Researcher: The target is a putative GTP diphosphokinase from Pseudorhizobium.

Target sequence: MNSDVAHAREIAEAALAGRVKKGGEPLLEHVARVAASVADEIEQIIAWLHDVPENAPEWTLERLHQEGFAPAVLAAVDALTRREGESHADLVRRAAANPLARKVKLADLRDNLATAERTGGDGEKYRNGLRLLEA

Starting nanobody, numbered sequentially along its chain: EVQLVESGGGLVQPGRSLTLSCAASGFTISFRAFGWYRQAPGKQRELVAAIHRGETEYIDSVRGRFTISRDNAKNSIYLQMNSLRPEDTALYYCARALRLSDGVYKVGYWGQGTQVTVSS

In silico complex, binder last:
Amino acid sequence: MNSDVAHAREIAEAALAGRVKKGGEPLLEHVARVAASVADEIEQIIAWLHDVPENAPEWTLERLHQEGFAPAVLAAVDALTRREGESHADLVRRAAANPLARKVKLADLRDNLATAERTGGDGEKYRNGLRLLEA
Amino acid sequence: EVQLVESGGGLVQPGRSLTLSCAASGFTISFRAFGWYRQAPGKQRELVAAIHRGETEYIDSVRGRFTISRDNAKNSIYLQMNSLRPEDTALYYCARALRLSDGVYKVGYWGQGTQVTVSS
Repeated sequence: MNSDVAHAREIAEAALAGRVKKGGEPLLEHVARVAASVADEIEQIIAWLHDVPENAPEWTLERLHQEGFAPAVLAAVDALTRREGESHADLVRRAAANPLARKVKLADLRDNLATAERTGGDGEKYRNGLRLLEA
Repeated sequence: EVQLVESGGGLVQPGRSLTLSCAASGFTISFRAFGWYRQAPGKQRELVAAIHRGETEYIDSVRGRFTISRDNAKNSIYLQMNSLRPEDTALYYCARALRLSDGVYKVGYWGQGTQVTVSS
């Protein structure tokens, strides 16, 4: 296993411990599936970290910089982190403008949509996001 | 394979000094957090000193006497122990950790330990 991918996973495991999605699934399970669905190691690192700053505010981008992650990783994670007052559509457009973030956001939306469909949840937000990435 | 191998323990008289070494293999120590922990007989293992990117932390009983450092070129972490006291007697472990917040660490890997005995 790549040492940097393992490090990102360890951070996600610590930061997201005990957090659950609507429906009761551990958030970490979603993050692990997203990481498994992307091919390149840098994409895997970004996937492991993509929900960390949003769900664990103590794990800021500066804190992640201190852990040795490259600027390209940090820029992509930033592009995937919802800003205060930002609509989901605007977040998706911002992620689409960063090539690495776009790939991870695609995987993220696909996983969330599959989960919503499996659990009887509302998938419309995720279908809309996918249409925005495909445009 | 990740390994942490401690050395430098021994029997010393109160007031003397020891330097513990921890040789890391299977990974590069840059950007990772490390700690020296100790376990006295009948007590729980406790953090003594930690280092992450040049930031250091110490428990109060060793502050000013112990210094944690690292040498990235030798892939090693050190604990300089000065003014040793009988209460410093313990098995000392090097550990690779993830810093969760100031003073709070999650240990991912333990060394096997090296004994320090300070006899009065």

Modeller: All the structures here, and all the outcomes judged from their interfaces, are computed predictions rather than measurements.

Researcher: What does R32L, in the binder's CDR1, do?

Modeller: Predicted affinity falls. The binder's Arg32 lies against target His7 and forms a salt bridge with target Glu10, whereas the leucine design has no reliable bound position. Leucine is shorter and uncharged, so it probably cannot serve this acidic patch. The starting sequence remains the working design.

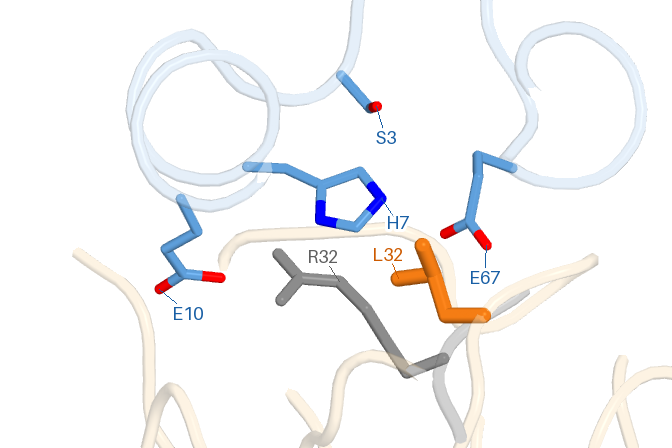
R32L is shown with the old side chain in gray, the new one in orange, and target Ser3, His7, Glu10 and Glu67 in blue. The close-ups each come from a single predicted structure, whose polar contacts are dashed; a bond that most other predictions lack is treated as absent in the text.

Researcher: What about R53V/G108Y, in CDR2 and CDR3?

Modeller: Predicted affinity rises, and both mutations enter the working design. Arg53 hydrogen-bonds to the backbone of target Gln66 and rests against that residue, while Val53 only grazes it. Gly108 has no lasting contact, but Tyr108 lies against target Glu10 and hydrogen-bonds to its backbone. Elsewhere, binder Arg32 switches its salt bridge from Glu10 to target Asp4, and binder Arg96 gains a hydrogen bond to target His7. The tyrosine's contacts could explain the gain, but neither mutation is tested alone.

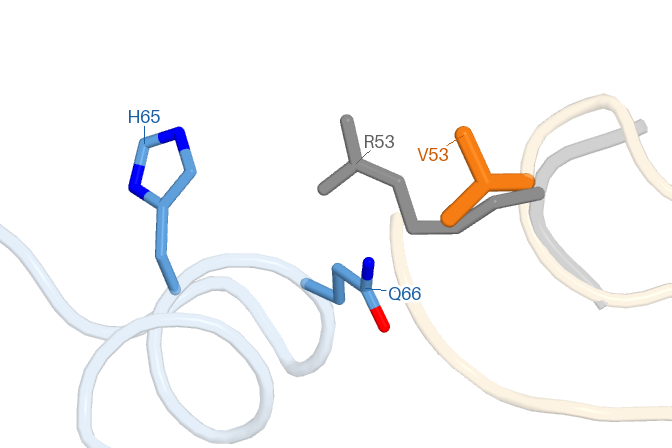
R53V is shown beside target His65 and Gln66.

Researcher: How does F31S/R99Q, in CDR1 and CDR3, fare?

Modeller: It is predicted to be severely damaging. In the working design, Phe31 covers target Glu67 and Gly68, and Arg99 hydrogen-bonds through its backbone to target Arg63, despite their neighbouring positive charges. The new design cannot be placed with confidence. Glutamine removes a like charge and serine removes a broad ring, but their separate effects are unresolved here.

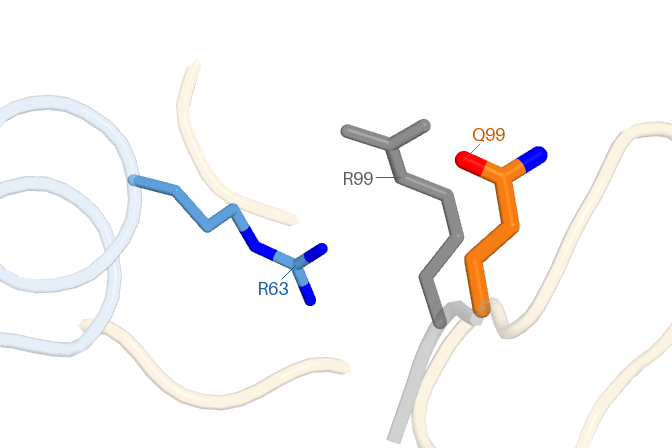
R99Q is overlaid on the earlier design's pose, beside target Arg63.

Researcher: And R96V/L98M, both in CDR3?

Modeller: Predicted affinity falls steeply. Arg96 bonds to target His7 and Glu10, while Leu98 nestles against target Ile11 and Trp59. With both replaced, no dependable pose emerges. Valine cannot form the hydrogen bond or salt bridge, and flexible methionine may fit less snugly than leucine. Either or both could be responsible.

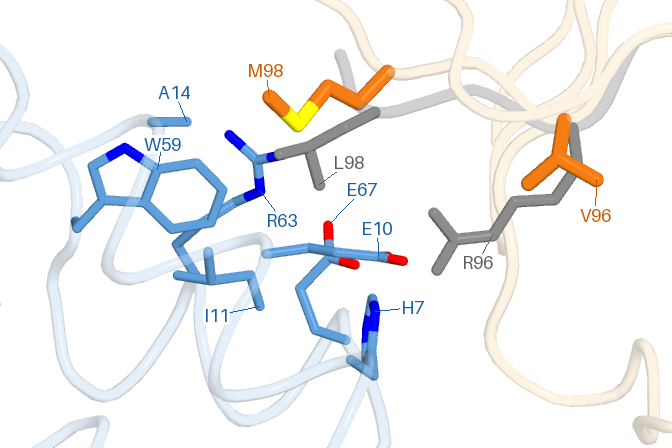
R96V/L98M is overlaid on the earlier pose, with target residues including His7, Glu10, Ile11 and Trp59.

Researcher: What happens with L98K alone?

Modeller: The prediction is a large fall in affinity. Leucine offers a nonpolar surface to target Ile11 and Trp59, and with lysine the binder's placement becomes uncertain. Burying a charge against that hydrophobic patch is probably costly.

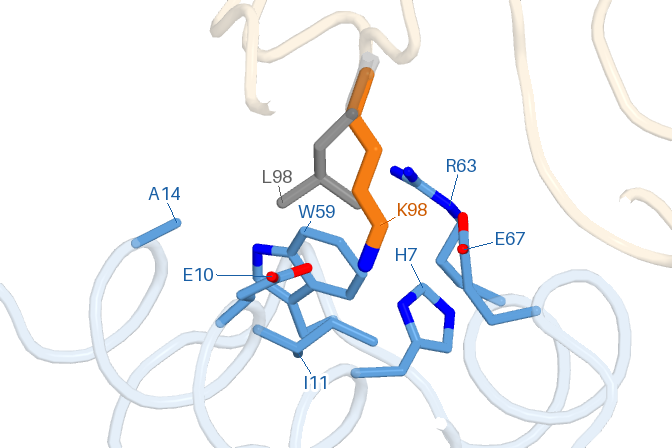
L98K is overlaid on the earlier pose, with target residues including Ile11, Trp59 and Arg63.

Researcher: What does V104D do, further along CDR3?

Modeller: It is predicted to be damaging. Neither valine nor aspartate touches the target consistently, so the contacts do not explain this. An extra negative charge might disturb the loop or be unwelcome near a largely acidic site.

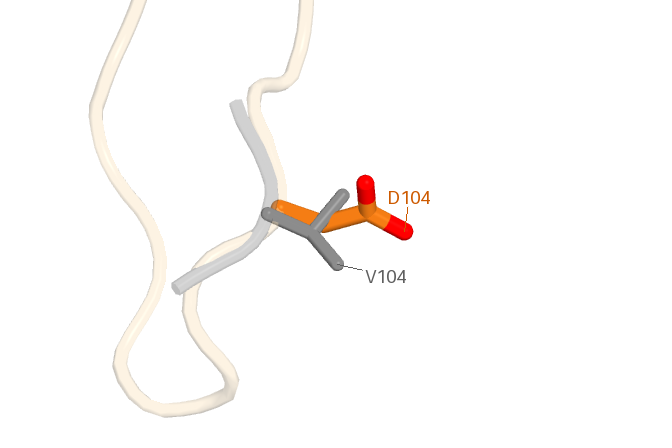
V104D is shown with no target residue close enough to draw.

Researcher: How about F27N/Y108H, in CDR1 and CDR3?

Modeller: Predicted affinity falls. Phe27 only brushes target Ser3, whereas Asn27 sits against it and hydrogen-bonds to both Ser3 and Asp4. Binder Arg32 also gains a bond to the backbone of target Glu67. His108 stays against target Glu10 but loses the tyrosine's bond to its backbone, perhaps because histidine is shorter. The loss cannot be assigned to one mutation, but extra hydrogen bonds evidently do not guarantee a better design.

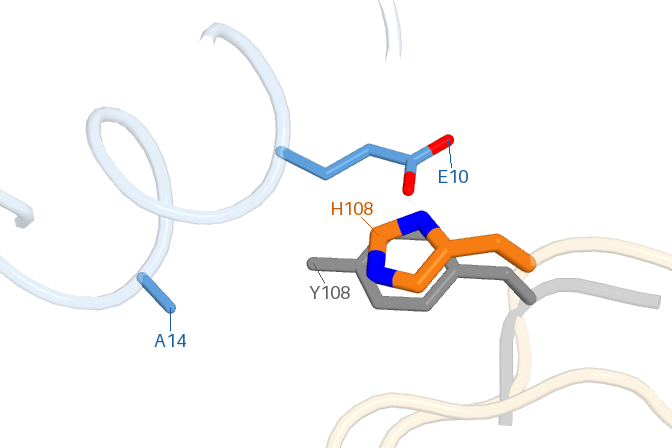
Y108H is shown beside target Glu10 and Ala14.

Researcher: What comes of L100M, in CDR3?

Modeller: This mutation is predicted to be highly damaging. Leu100 makes only glancing contact with target Ala14, yet the methionine design has no convincing pose. So small a contact does not account for the result; leucine may help shape the loop that carries binder Leu98 and Arg99.

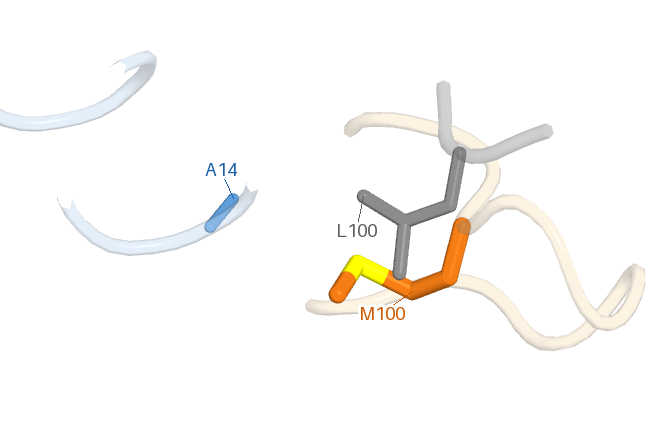
L100M is overlaid on the earlier pose, beside target Ala14.

Researcher: And R96T by itself?

Modeller: Predicted affinity falls sharply. Arginine supplies a hydrogen bond to target His7 and a salt bridge to Glu10, and the threonine design cannot be positioned reliably. Threonine is polar but, like valine, short and neutral, which suggests that this position needs reach and positive charge.

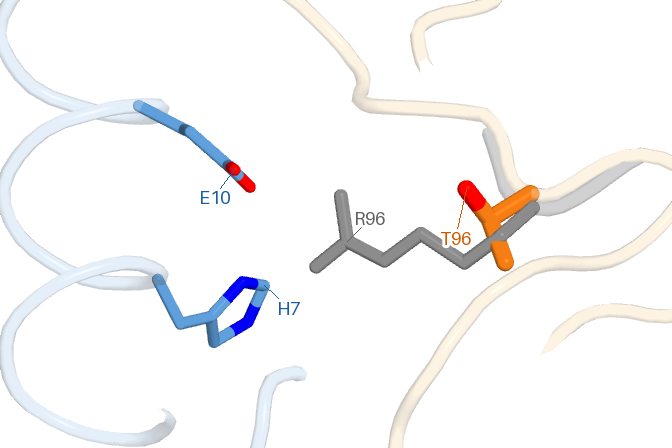
R96T is overlaid on the earlier pose, beside target His7 and Glu10.

Researcher: What about T28P, in CDR1?

Modeller: It is predicted to be advantageous, and joins R53V/G108Y in the working design. Thr28 has no persistent target contact, and Pro28 just brushes target Ser3. That is little to explain a gain. Proline restricts the backbone, so it may hold CDR1 in a shape that suits the site.

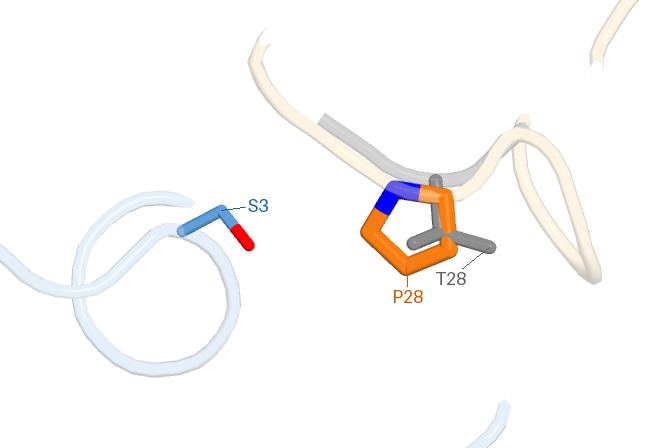
T28P is shown beside target Ser3.

Researcher: How does F34L, also in CDR1, fare?

Modeller: Predicted affinity rises, so Leu34 is carried forward. Neither side chain has a steady contact with the target, and binder Arg96 loses its hydrogen bond to target His7, so the contacts leave the gain unexplained. A smaller hydrophobic residue may alter how the loops settle on the nanobody's core.

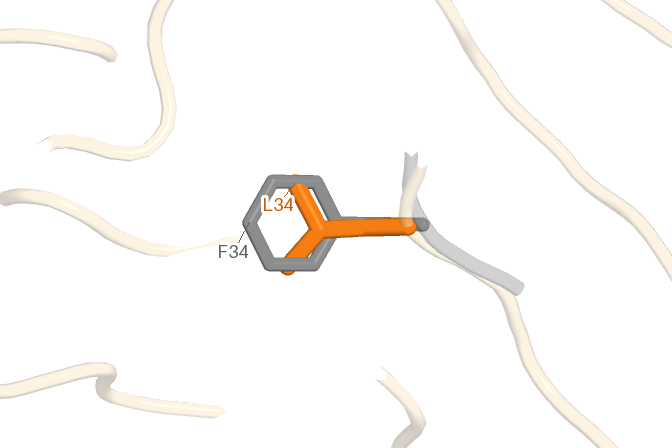
F34L is shown with no target residue near enough to draw.

Researcher: What does R32L/H52K, in CDR1 and CDR2, do?

Modeller: Together they are predicted to be very damaging. Arg32 pairs with target Asp4 and leans on His7, while His52 rests on target Gln66 and hydrogen-bonds to Glu67. No trustworthy pose remains after the swap. Leucine's missing charge probably matters, as in the starting design, but the lysine's share is unknown.

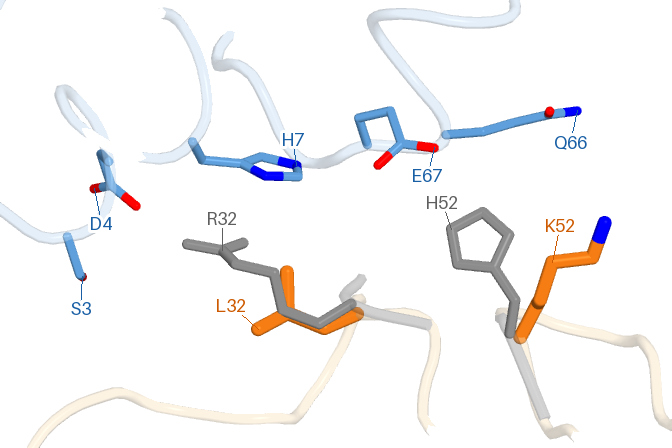
R32L/H52K is overlaid on the earlier pose, with target Ser3, Asp4, His7, Gln66 and Glu67.

Researcher: And R99Q on its own?

Modeller: Predicted affinity falls a long way. Arg99's backbone bond to target Arg63 disappears, and Gln99 finds no stable contact. The binder shifts, and its Tyr108 loses the bond to the backbone of target Glu10. Glutamine has the same backbone atoms, so the arginine side chain presumably helps position the loop. Removing an apparent charge clash need not help.

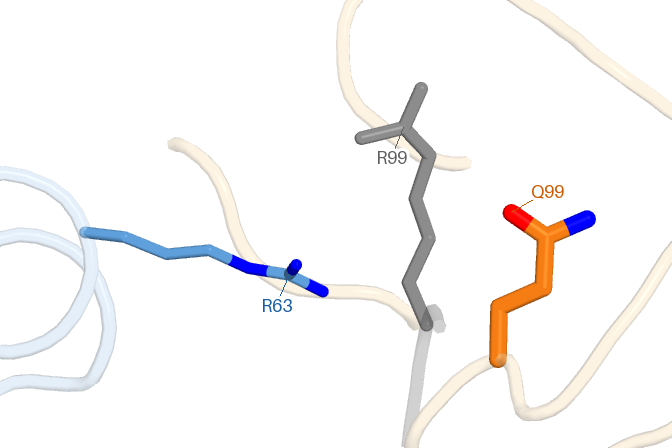
R99Q is shown beside target Arg63.

Researcher: What is the effect of R32H?

Modeller: A large fall in affinity is predicted. Arginine bridges to target Asp4 and lies along His7, while histidine leaves the pose in doubt. Histidine is shorter and mostly neutral, so this result and the leucine designs both point to a need for a long, positive side chain.

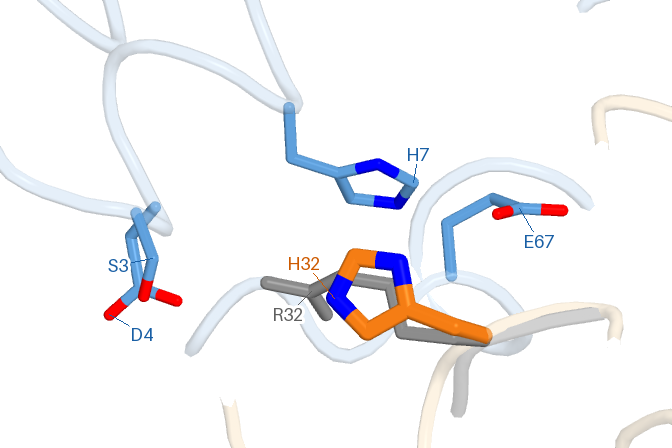
R32H is overlaid on the earlier pose, with target Ser3, Asp4, His7 and Glu67.

Researcher: How about P28Q?

Modeller: It is predicted to be damaging, so Pro28 stays. Glutamine loses the light touch on target Ser3, and binder Tyr108 loses its bond to the backbone of target Glu10. Proline outdoes both threonine and glutamine, consistent with a benefit from a stiffer loop.

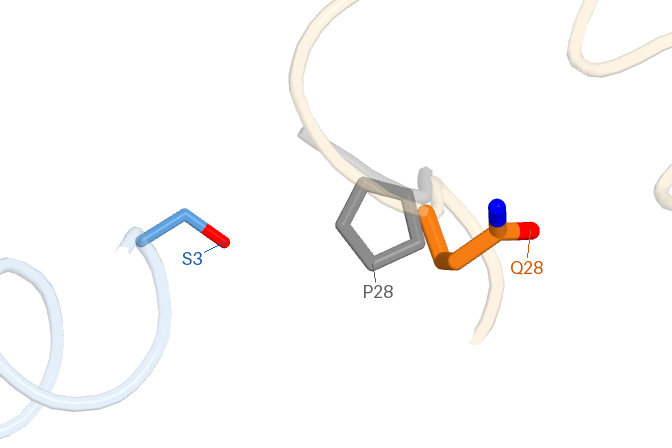
P28Q is shown beside target Ser3.

Researcher: What happens with F31Y/S101G, in CDR1 and CDR3?

Modeller: Predicted affinity falls. Tyr31 covers target Glu67 and Gly68 as phenylalanine does, but Gly101 gives up serine's contact with target Glu58. That loss, a looser CDR3 or the tyrosine's added hydroxyl could each contribute.

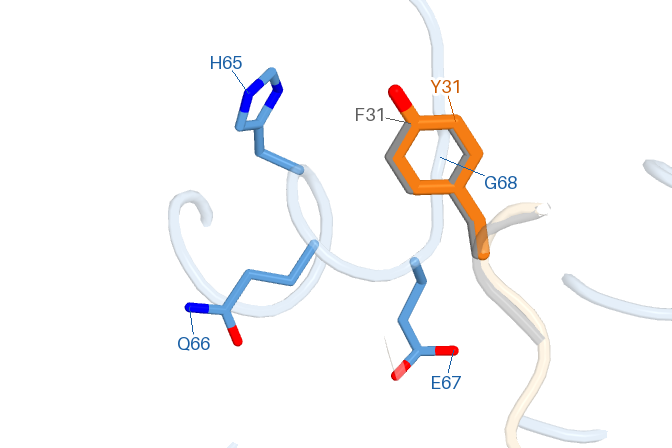
F31Y is shown beside target His65, Gln66, Glu67 and Gly68.

Researcher: And F31H?

Modeller: It is predicted to be tolerated, with essentially no change, and the working design keeps Phe31. Histidine lies against the same target residues, Glu67 and Gly68. A flat ring may matter more here than strong hydrophobicity.

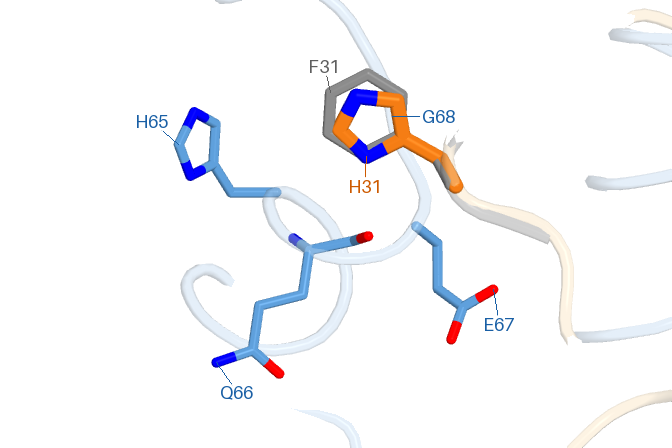
F31H is shown beside target His65, Gln66, Glu67 and Gly68.

Researcher: What about F27D/F31Y, both in CDR1?

Modeller: The pair is predicted to be damaging. Asp27 turns a faint contact with target Ser3 into closer packing and a hydrogen bond, and Tyr31 retains the contacts with target Glu67 and Gly68, so the contacts give no clear reason. Both designs with a polar residue at position 27 fare worse, hinting that Phe27 supports the loop. Both with Tyr31 also fare worse, however, and none isolates either change.

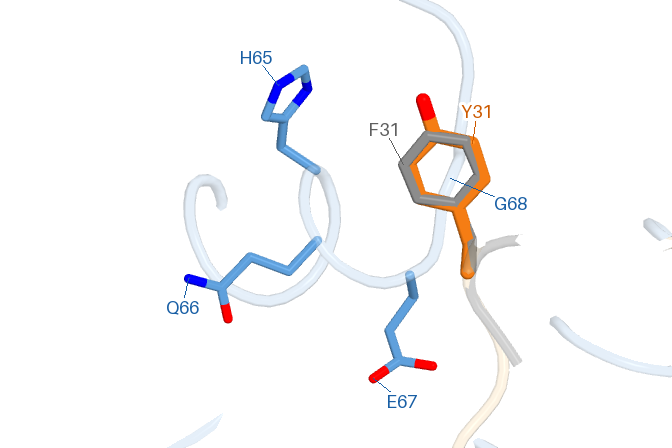
F31Y is shown with target His65, Gln66, Glu67 and Gly68.

Researcher: Which design is best overall?

Modeller: The working design, carrying T28P/F34L/R53V/G108Y. Its predicted affinity is far above that of the starting nanobody, though confidence in the modelled interface is only moderate.

Final sequence: EVQLVESGGGLVQPGRSLTLSCAASGFPISFRALGWYRQAPGKQRELVAAIHVGETEYIDSVRGRFTISRDNAKNSIYLQMNSLRPEDTALYYCARALRLSDGVYKVYYWGQGTQVTVSS

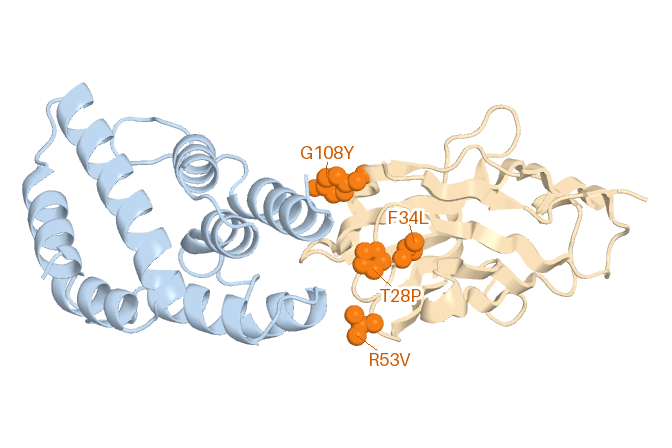
The whole final complex shows the target in pale blue, the binder in pale orange, and the side chains that differ from the start as orange spheres.

Researcher: What does this target want from a binder?

Modeller: The predictions favor long, positive side chains facing its acidic helix, with binder Arg32 at target Asp4 and His7, and binder Arg96 at target Glu10. They also favor hydrophobic Leu98 against target Ile11 and Trp59, and arginine at binder position 99, whose backbone bonds to target Arg63. At position 31, a phenylalanine or histidine ring suits target Glu67 and Gly68.

Less certain, because they change only alongside other mutations, are the binder's hydrogen-bonding Tyr108 at target Glu10, His52 at target Gln66 and Glu67, and small Ser101 at target Glu58. With little or no target contact, the binder's Pro28, Leu34, Leu100 and Val104 are also preferred, possibly for loop shape.

The predictions argue against shortening or neutralizing the arginines at 32, 96 and 99, putting a charge into the hydrophobic patch, and assuming that a loop residue is free to change because it hardly meets the target.